A binder for this site on an SDR family oxidoreductase from Rhodobacterales faces a mixed chemical problem. Loops with exposed backbone run between helices that set hydrophobic side chains beside charged and polar ones, so a nanobody must cover the greasy parts without stranding groups that need hydrogen bonds. All structures here are computed, and every statement about binding rests on a prediction of the interface, with nothing measured.

Target sequence: MKCENGRCGFAARRLARRPARPDRSRRAARPGPDPCPGAAGNSLCGAEHGMCRGAGDARLINAILDVASRHGRLDVVHSHAGVQVAGRLDQIDVKQLDLSWRLNVRAPFLAAQAAMRVMAPAGQGSIIVTASNSGVQHDRQMIAYCTTKHAVIAMVRQIAVDFAGAGIRCNALCPGFIDTPFNAGFEHQMGGRRELERYIKQNIPMGRWDRPDEIAEAIVYLASDKSSFMTGHALVIDGAKSL

Starting nanobody: QVQLVESGGGPVEAGGSLRLSCAASGRIRDRTYLAWFRQAPGKEREFLSVLKWGSGSTSIADSVKGRFTMSRDPAKITVYLQMNGLKPEDTAVYYCAADPGGYMMGLDNPEVYDDWGQGTQVTVSS

Residues are numbered sequentially along each chain, without an antibody numbering scheme. At the start, the binder's CDR3 forms backbone hydrogen bonds from Gly102 to target Ala86 and from Met104 and Met105 to target Gln84. Its CDR2 meets target Phe182 and His188.

## Mutant 1

Y33S+D114W ranks higher than the start and becomes the working design. In CDR3, Asp114 only grazes target Lys95, whereas Trp114 lies against both Asp93 and Lys95, plausibly because a broad ring can cover the lysine's hydrocarbon stem. In CDR1, Ser33 gives up the tyrosine's faint touch on target Gly185. The pose shifts and binder Val50 and Tyr103 each lose a contact, so the credit is hard to assign.

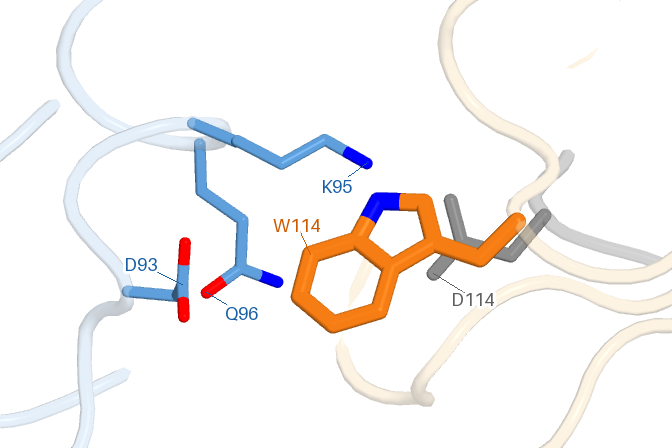
D114W is shown with target Asp93, Lys95 and Gln96, with the old side chain gray, the new one orange and the target blue. The close-ups each come from a single predicted structure, whose polar contacts are dashed; the text counts only contacts that most of the models share.

## Mutant 2

Y103I+E111V is expected to be a much weaker binder and is dropped. In the working design, Tyr103 rests on target Val85 and Gln96, while Glu111 lies against target Leu99 and forms a salt bridge with Arg102. The mutant cannot be placed reliably. Losing either the ring or the charge could be responsible.

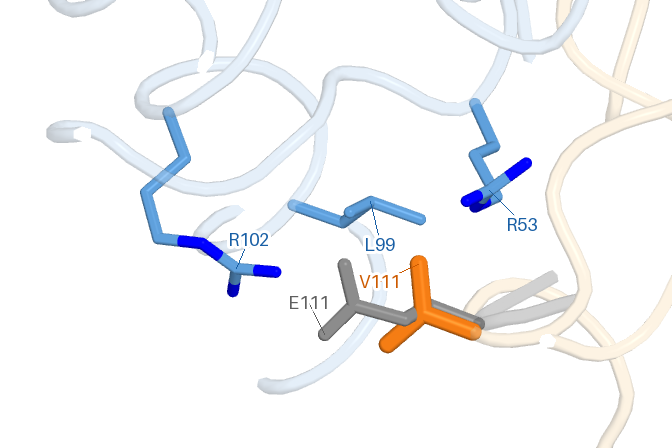
E111V is overlaid on the earlier pose, beside target Arg53, Leu99 and Arg102.

## Mutant 3

M105Q+D108W leaves the ranking about level, so the working design stays. Gln105 keeps the backbone bond to target Gln84, adds another hydrogen bond to it and reaches Phe186. Trp108 trades the aspartate's backbone bond with target Gly6 for contact with Cys3 and Ala81. The pose moves, binder Met104 leaves target Gly185, and gains may simply offset losses.

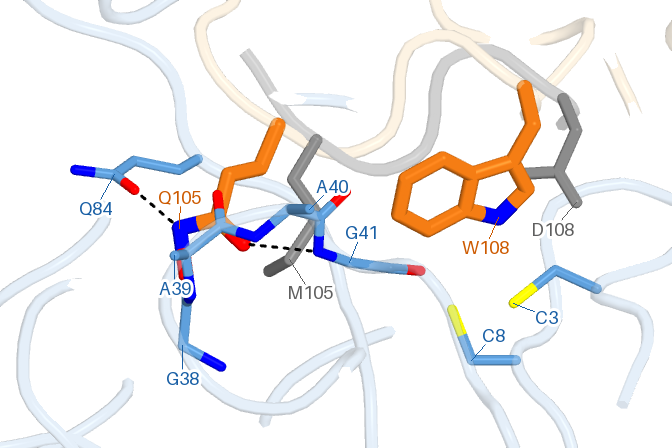
M105Q+D108W is shown with target residues including Cys3, Ala39 and Gln84.

## Mutant 4

S59F+M104H ranks far lower and is discarded. In CDR2, Phe59 turns a faint touch on target Phe182 into firmer contact and also meets Lys2. His104 stays on target Gln84 and hydrogen bonds to Gln189, but in a shifted pose it loses the methionine's contacts with Ala86, Met142, Gly185 and Phe186. A polar ring may suit this largely nonpolar patch poorly, though Phe59 could share the blame.

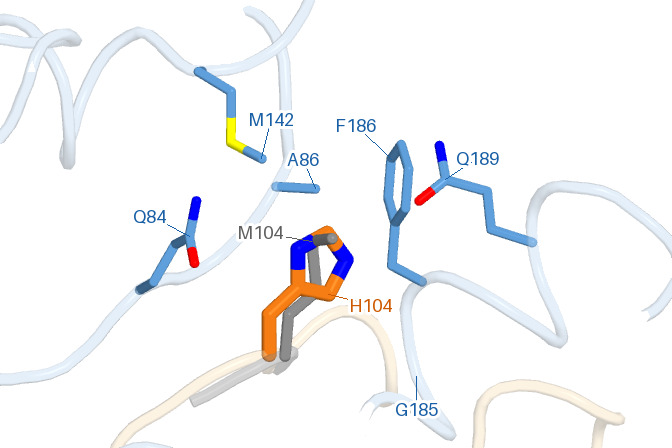
M104H is shown with target Gln84, Ala86, Met142, Gly185, Phe186 and Gln189.

## Mutant 5

G101N+L107F+E111V is expected to hurt badly and is not kept. Beforehand, Gly101 just brushes target Val85 and Gln96, Leu107 has no lasting contact, and Glu111 pairs with target Arg102. No dependable pose emerges for the mutant. E111V is shared with mutant 2, which casts suspicion on the lost salt bridge without isolating it.

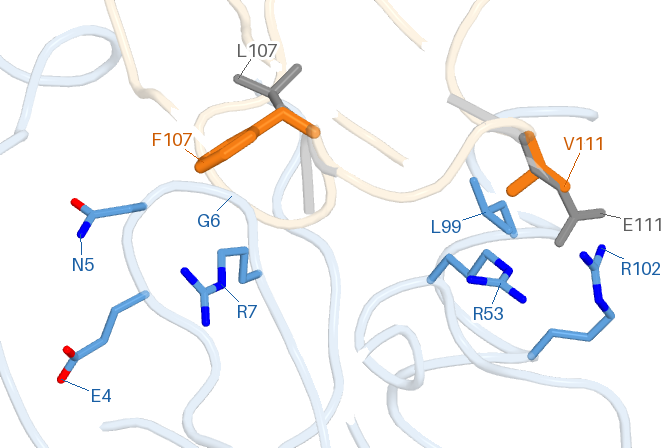
L107F+E111V is overlaid on the earlier pose, near target Arg7, Arg53, Leu99 and Arg102.

## Mutant 6

S57I+T58K+G101L falls far below the working design, which is retained. From CDR2 positions that had no stable contacts, Ile57 reaches target Ala184, Glu187 and His188, and Lys58 skims Ala184. Leu101 settles against target Gln96 and bonds to it through its backbone. However, the pose shifts, binder Gly102 loses its backbone bond to Ala86, and Trp114 leaves Asp93. The added bulk may displace CDR3 from contacts that matter more.

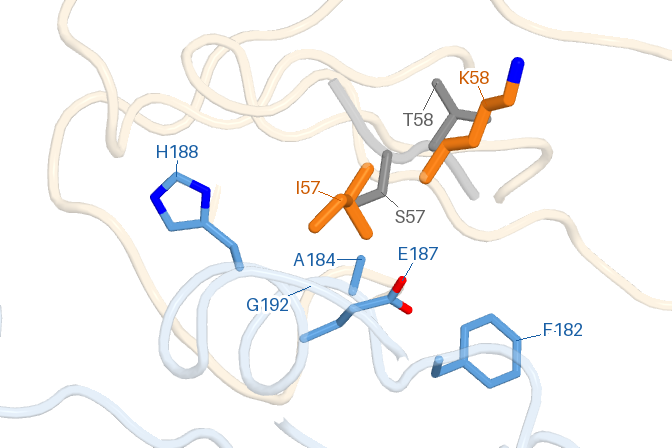
S57I+T58K is shown with target Phe182, Ala184, Glu187 and His188.

## Mutant 7

S57G+Y103M+D108T is expected to be a weaker binder and is set aside. Position 57 makes no lasting contact either way. Met103 keeps target Val85 but loses the tyrosine's contact with Gln96, and Thr108 lets go of target Gly6 as the pose shifts. A flexible methionine may be a poor substitute for a flat ring, although the loss at 108 could also count.

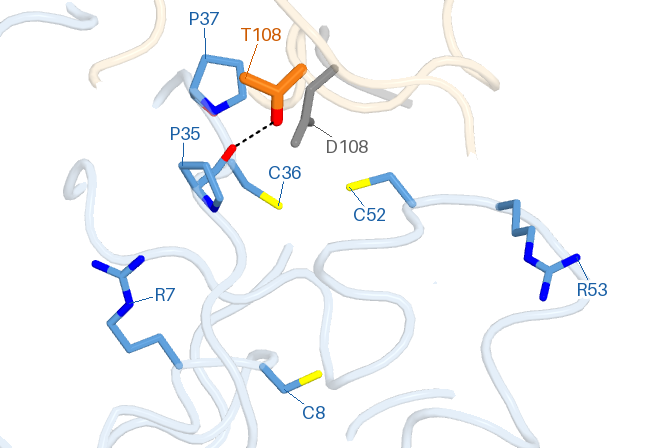
D108T is shown with target residues including Arg7, Cys8 and Arg53.

## Mutant 8

R31N+M105Q is expected to help and becomes the working design. In CDR1, Asn31 keeps the arginine's light touch on target His188 but not on Ala86. Gln105 preserves the backbone pairing with target Gln84, adds a hydrogen bond there, as an amide readily can, and contacts Cys3 and Phe186. CDR2 also engages: Ser55 bonds to target His188, while Ser57 and Ser59 meet Ala184. Since M105Q brought no net gain in mutant 3, its partner edit seems to matter.

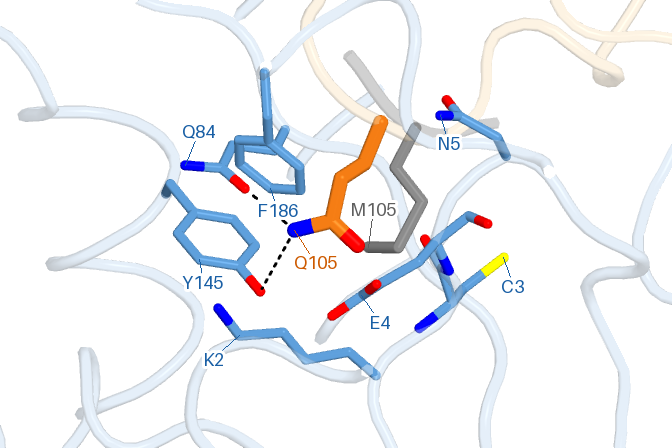
M105Q is shown with target residues including Cys3, Gln84 and Phe186.

## Mutant 9

N109F+W114D ranks lower and is not adopted. Phe109 moves from the asparagine's contact with target Arg53 onto the hydrophobic Val83 and Leu103. Restored Asp114 forms a salt bridge with target Lys95 but gives up the tryptophan's coverage of Asp93 and Lys95, and binder Gln105 loses its extra bond to Gln84. Together with mutant 1, this suggests that the ring is worth more here than a charge pair.

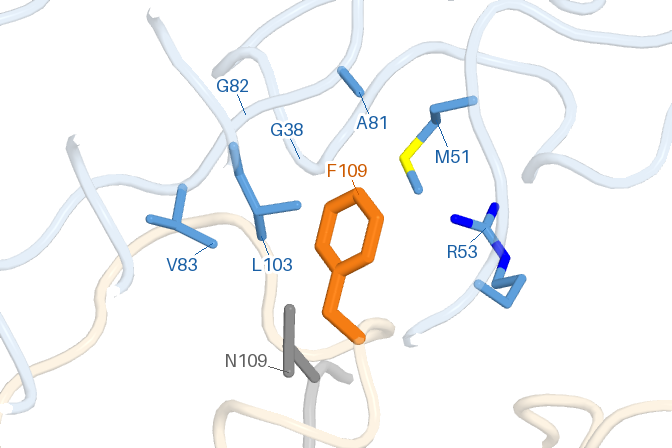
N109F is shown with target residues including Arg53, Val83 and Leu103.

## Mutant 10

Y103K+Q105Y+G106M is expected to be a far weaker binder, so the working design stands. The original Tyr103 covers target Val83, Val85 and Gln96, Gln105 bonds to Gln84, and Gly106 sits lightly by Gly82 and Val83. The mutant has no trustworthy pose to inspect. A charge against the valines, or crowding from two larger side chains, could disrupt the loop pairing.

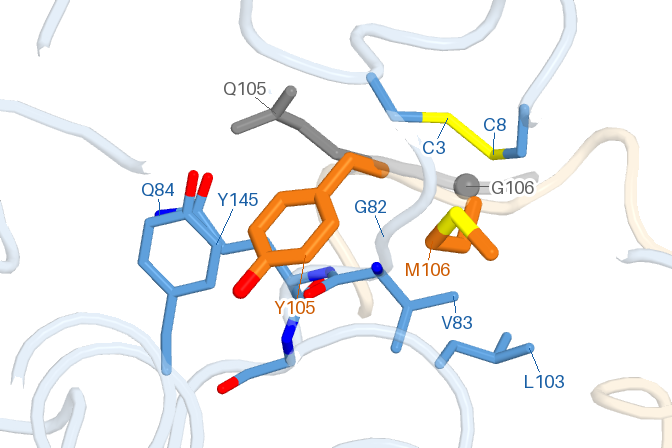
Q105Y+G106M is overlaid on the earlier pose, beside target Gly82, Val83, Gln84 and Val85.

## Mutant 11

K52F+S59D+M104V ranks higher and takes over as the working design. In CDR2, Phe52 adds target Ala184 to the lysine's contacts with Gly185 and His188. Asp59 bonds to the backbone of both Asn183 and Ala184, where serine bonded only to Ala184; a carboxylate is a natural partner for backbone NH groups. Val104 keeps target Gln84, Phe186 and Gln189, exchanging Met142 for Gly185. The pose shifts, bringing binder Tyr103 onto Leu99 but costing Phe47 its contact with Phe182 and Gln105 its extra bond. No single edit can claim the gain.

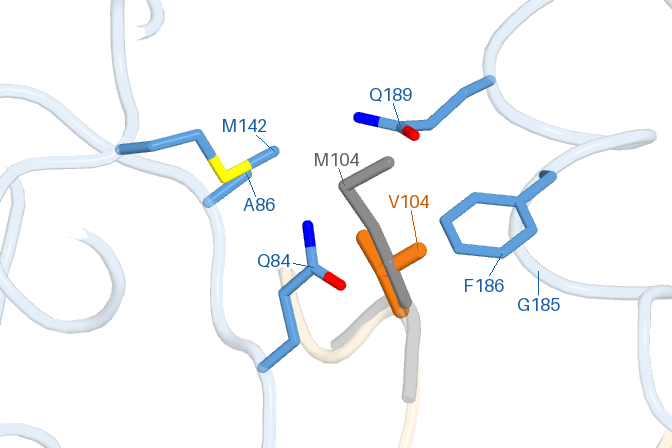
M104V is shown with target Gln84, Met142, Gly185, Phe186 and Gln189.

## Mutant 12

G102A+N109F makes no real difference to the ranking and is not carried forward. Ala102 preserves the backbone bond to target Ala86. In a shifted pose, Phe109 lies against target Arg53, Val83 and Leu103, where asparagine made only glancing contacts. Phe109 therefore seems tolerated, which points further toward W114D as the cost in mutant 9.

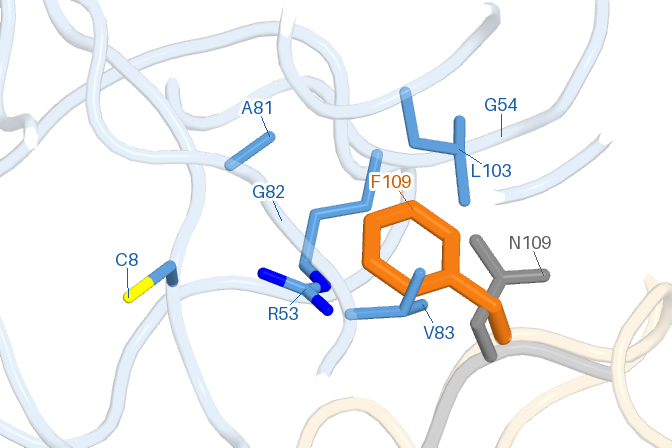
N109F is shown with target residues including Arg53, Gly82, Val83 and Leu103.

## Mutant 13

S33A+D108W+N109W is expected to be a stronger binder and becomes the working design. Position 33 remains out of steady contact. Trp108 gives up salt bridges with target Arg7 and Arg53 and only skims Ala39, Ala40 and Gly82. Trp109 rests on target Leu103 and hydrogen bonds to the backbone of Gly82, something its indole NH allows and a phenylalanine ring cannot offer. That may explain the gain, but the pose also shifts and the edits are not separated.

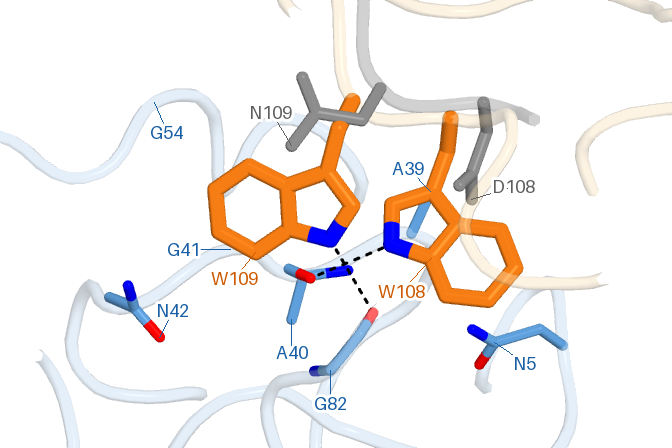
D108W+N109W is shown with target residues including Ala39, Ala40 and Gly82.

## Mutant 14

D59S+W109R ranks much lower and is dropped. Ser59 stays by target Phe182 and bonds to the backbone of Pro181 and Ala184, but loses the aspartate's bond to Asn183. Arg109 still reaches target Leu103 without the bond to Gly82. Both positions remain in contact, so the particular hydrogen bonds, or the new charge beside a leucine, may be what counts.

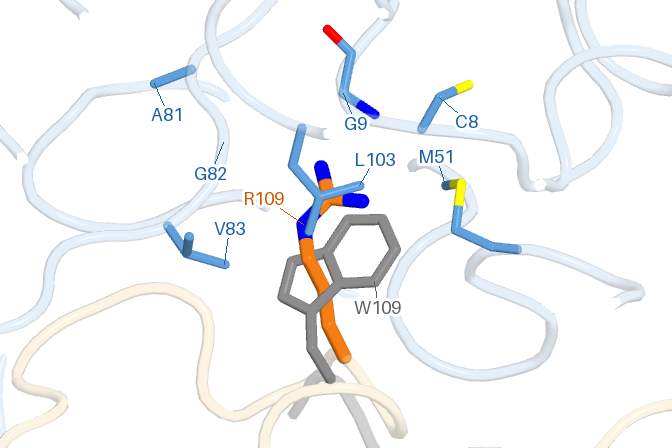
W109R is shown with target residues including Gly82, Val83 and Leu103.

## Mutant 15

S57R+G102F+G106D is expected to hurt severely, and the working design is unchanged. Arg57 extends beyond target Ala184 to His188 and a salt bridge with Glu187, while Asp106 turns a light touch into contact with Val83 and a bond to the Gln84 backbone. Phe102, however, loses the backbone bond to target Ala86 and lies against Gln96. Binder Gly101 and Tyr103 both lose their hold on Gln96, and Tyr103 also leaves Leu99, suggesting that the new ring displaces them.

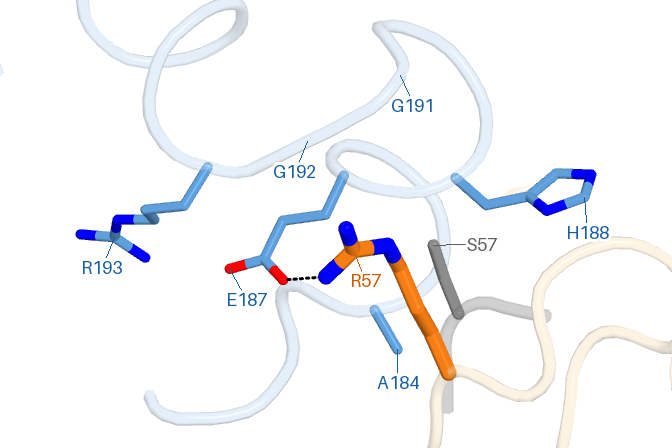
S57R is shown with target residues including Ala184, Glu187 and His188.

## Mutant 16

F52I+G102R+Y103L ranks far lower and is not kept. Ile52 holds target Ala184 and His188 but loses Gly185. Arg102 keeps the backbone bond to target Ala86 and reaches Gln91, so a larger residue here need not break that bond. Leu103 of the binder covers target Val83 and Val85 but misses the tyrosine's Gln96 and Leu99. Binder Val104 also leaves Gly185, and Gln105 loses its bond to the Phe182 backbone. Replacing two aromatic rings with smaller side chains plausibly leaves too much uncovered.

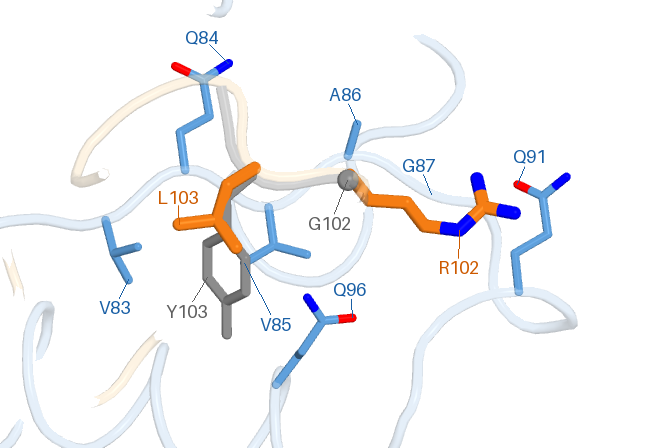
G102R+Y103L is shown with target Val83, Val85, Ala86, Gln91 and Gln96.

## The final design

The best design is mutant 13, which ranks far above the start and has a confidently predicted interface. It carries R31N+Y33A+K52F+S59D+M104V+M105Q+D108W+N109W+D114W.

Final sequence: QVQLVESGGGPVEAGGSLRLSCAASGRIRDNTALAWFRQAPGKEREFLSVLFWGSGSTDIADSVKGRFTMSRDPAKITVYLQMNGLKPEDTAVYYCAADPGGYVQGLWWPEVYWDWGQGTQVTVSS

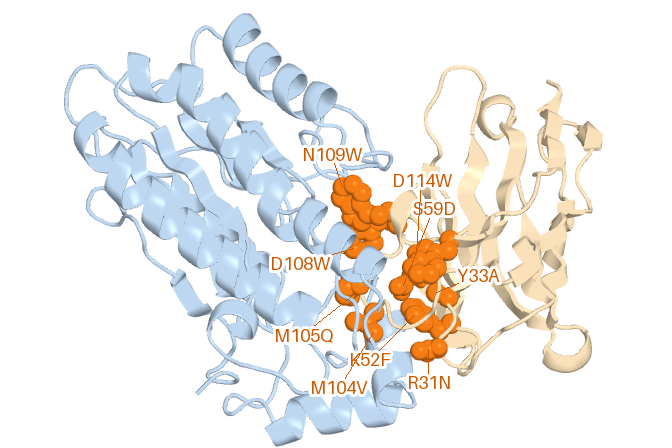
The whole final complex is shown with the target pale blue, the binder pale orange and the side chains that differ from the start as orange spheres.

## What this target wants

The predictions favor a CDR3 whose backbone pairs with target Gln84 and Ala86, using a small residue at binder position 102, a nonpolar valine at 104 and glutamine at 105. They favor Tyr103 spanning target Val83, Val85, Gln96 and Leu99, Trp109 bridging Gly82 and Leu103, and Trp114 covering Asp93 and Lys95. Glu111 looks worth keeping beside target Leu99, although its salt bridge is absent from the final model. In CDR2, the preference is for aromatic Phe52 against target Ala184, Gly185 and His188, with Asp59 accepting bonds from the Asn183 and Ala184 backbone.

Every mutant that replaces binder Tyr103 or Glu111, or puts a bulky residue at 102, ranks lower, as does every one that enlarges Gly101 or Gly106. These edits always come with others, so each warning is an inference. New salt bridges do not by themselves secure a better prediction, and extra contacts are best avoided if they come at the expense of the CDR3 backbone pairing or the aromatic coverage.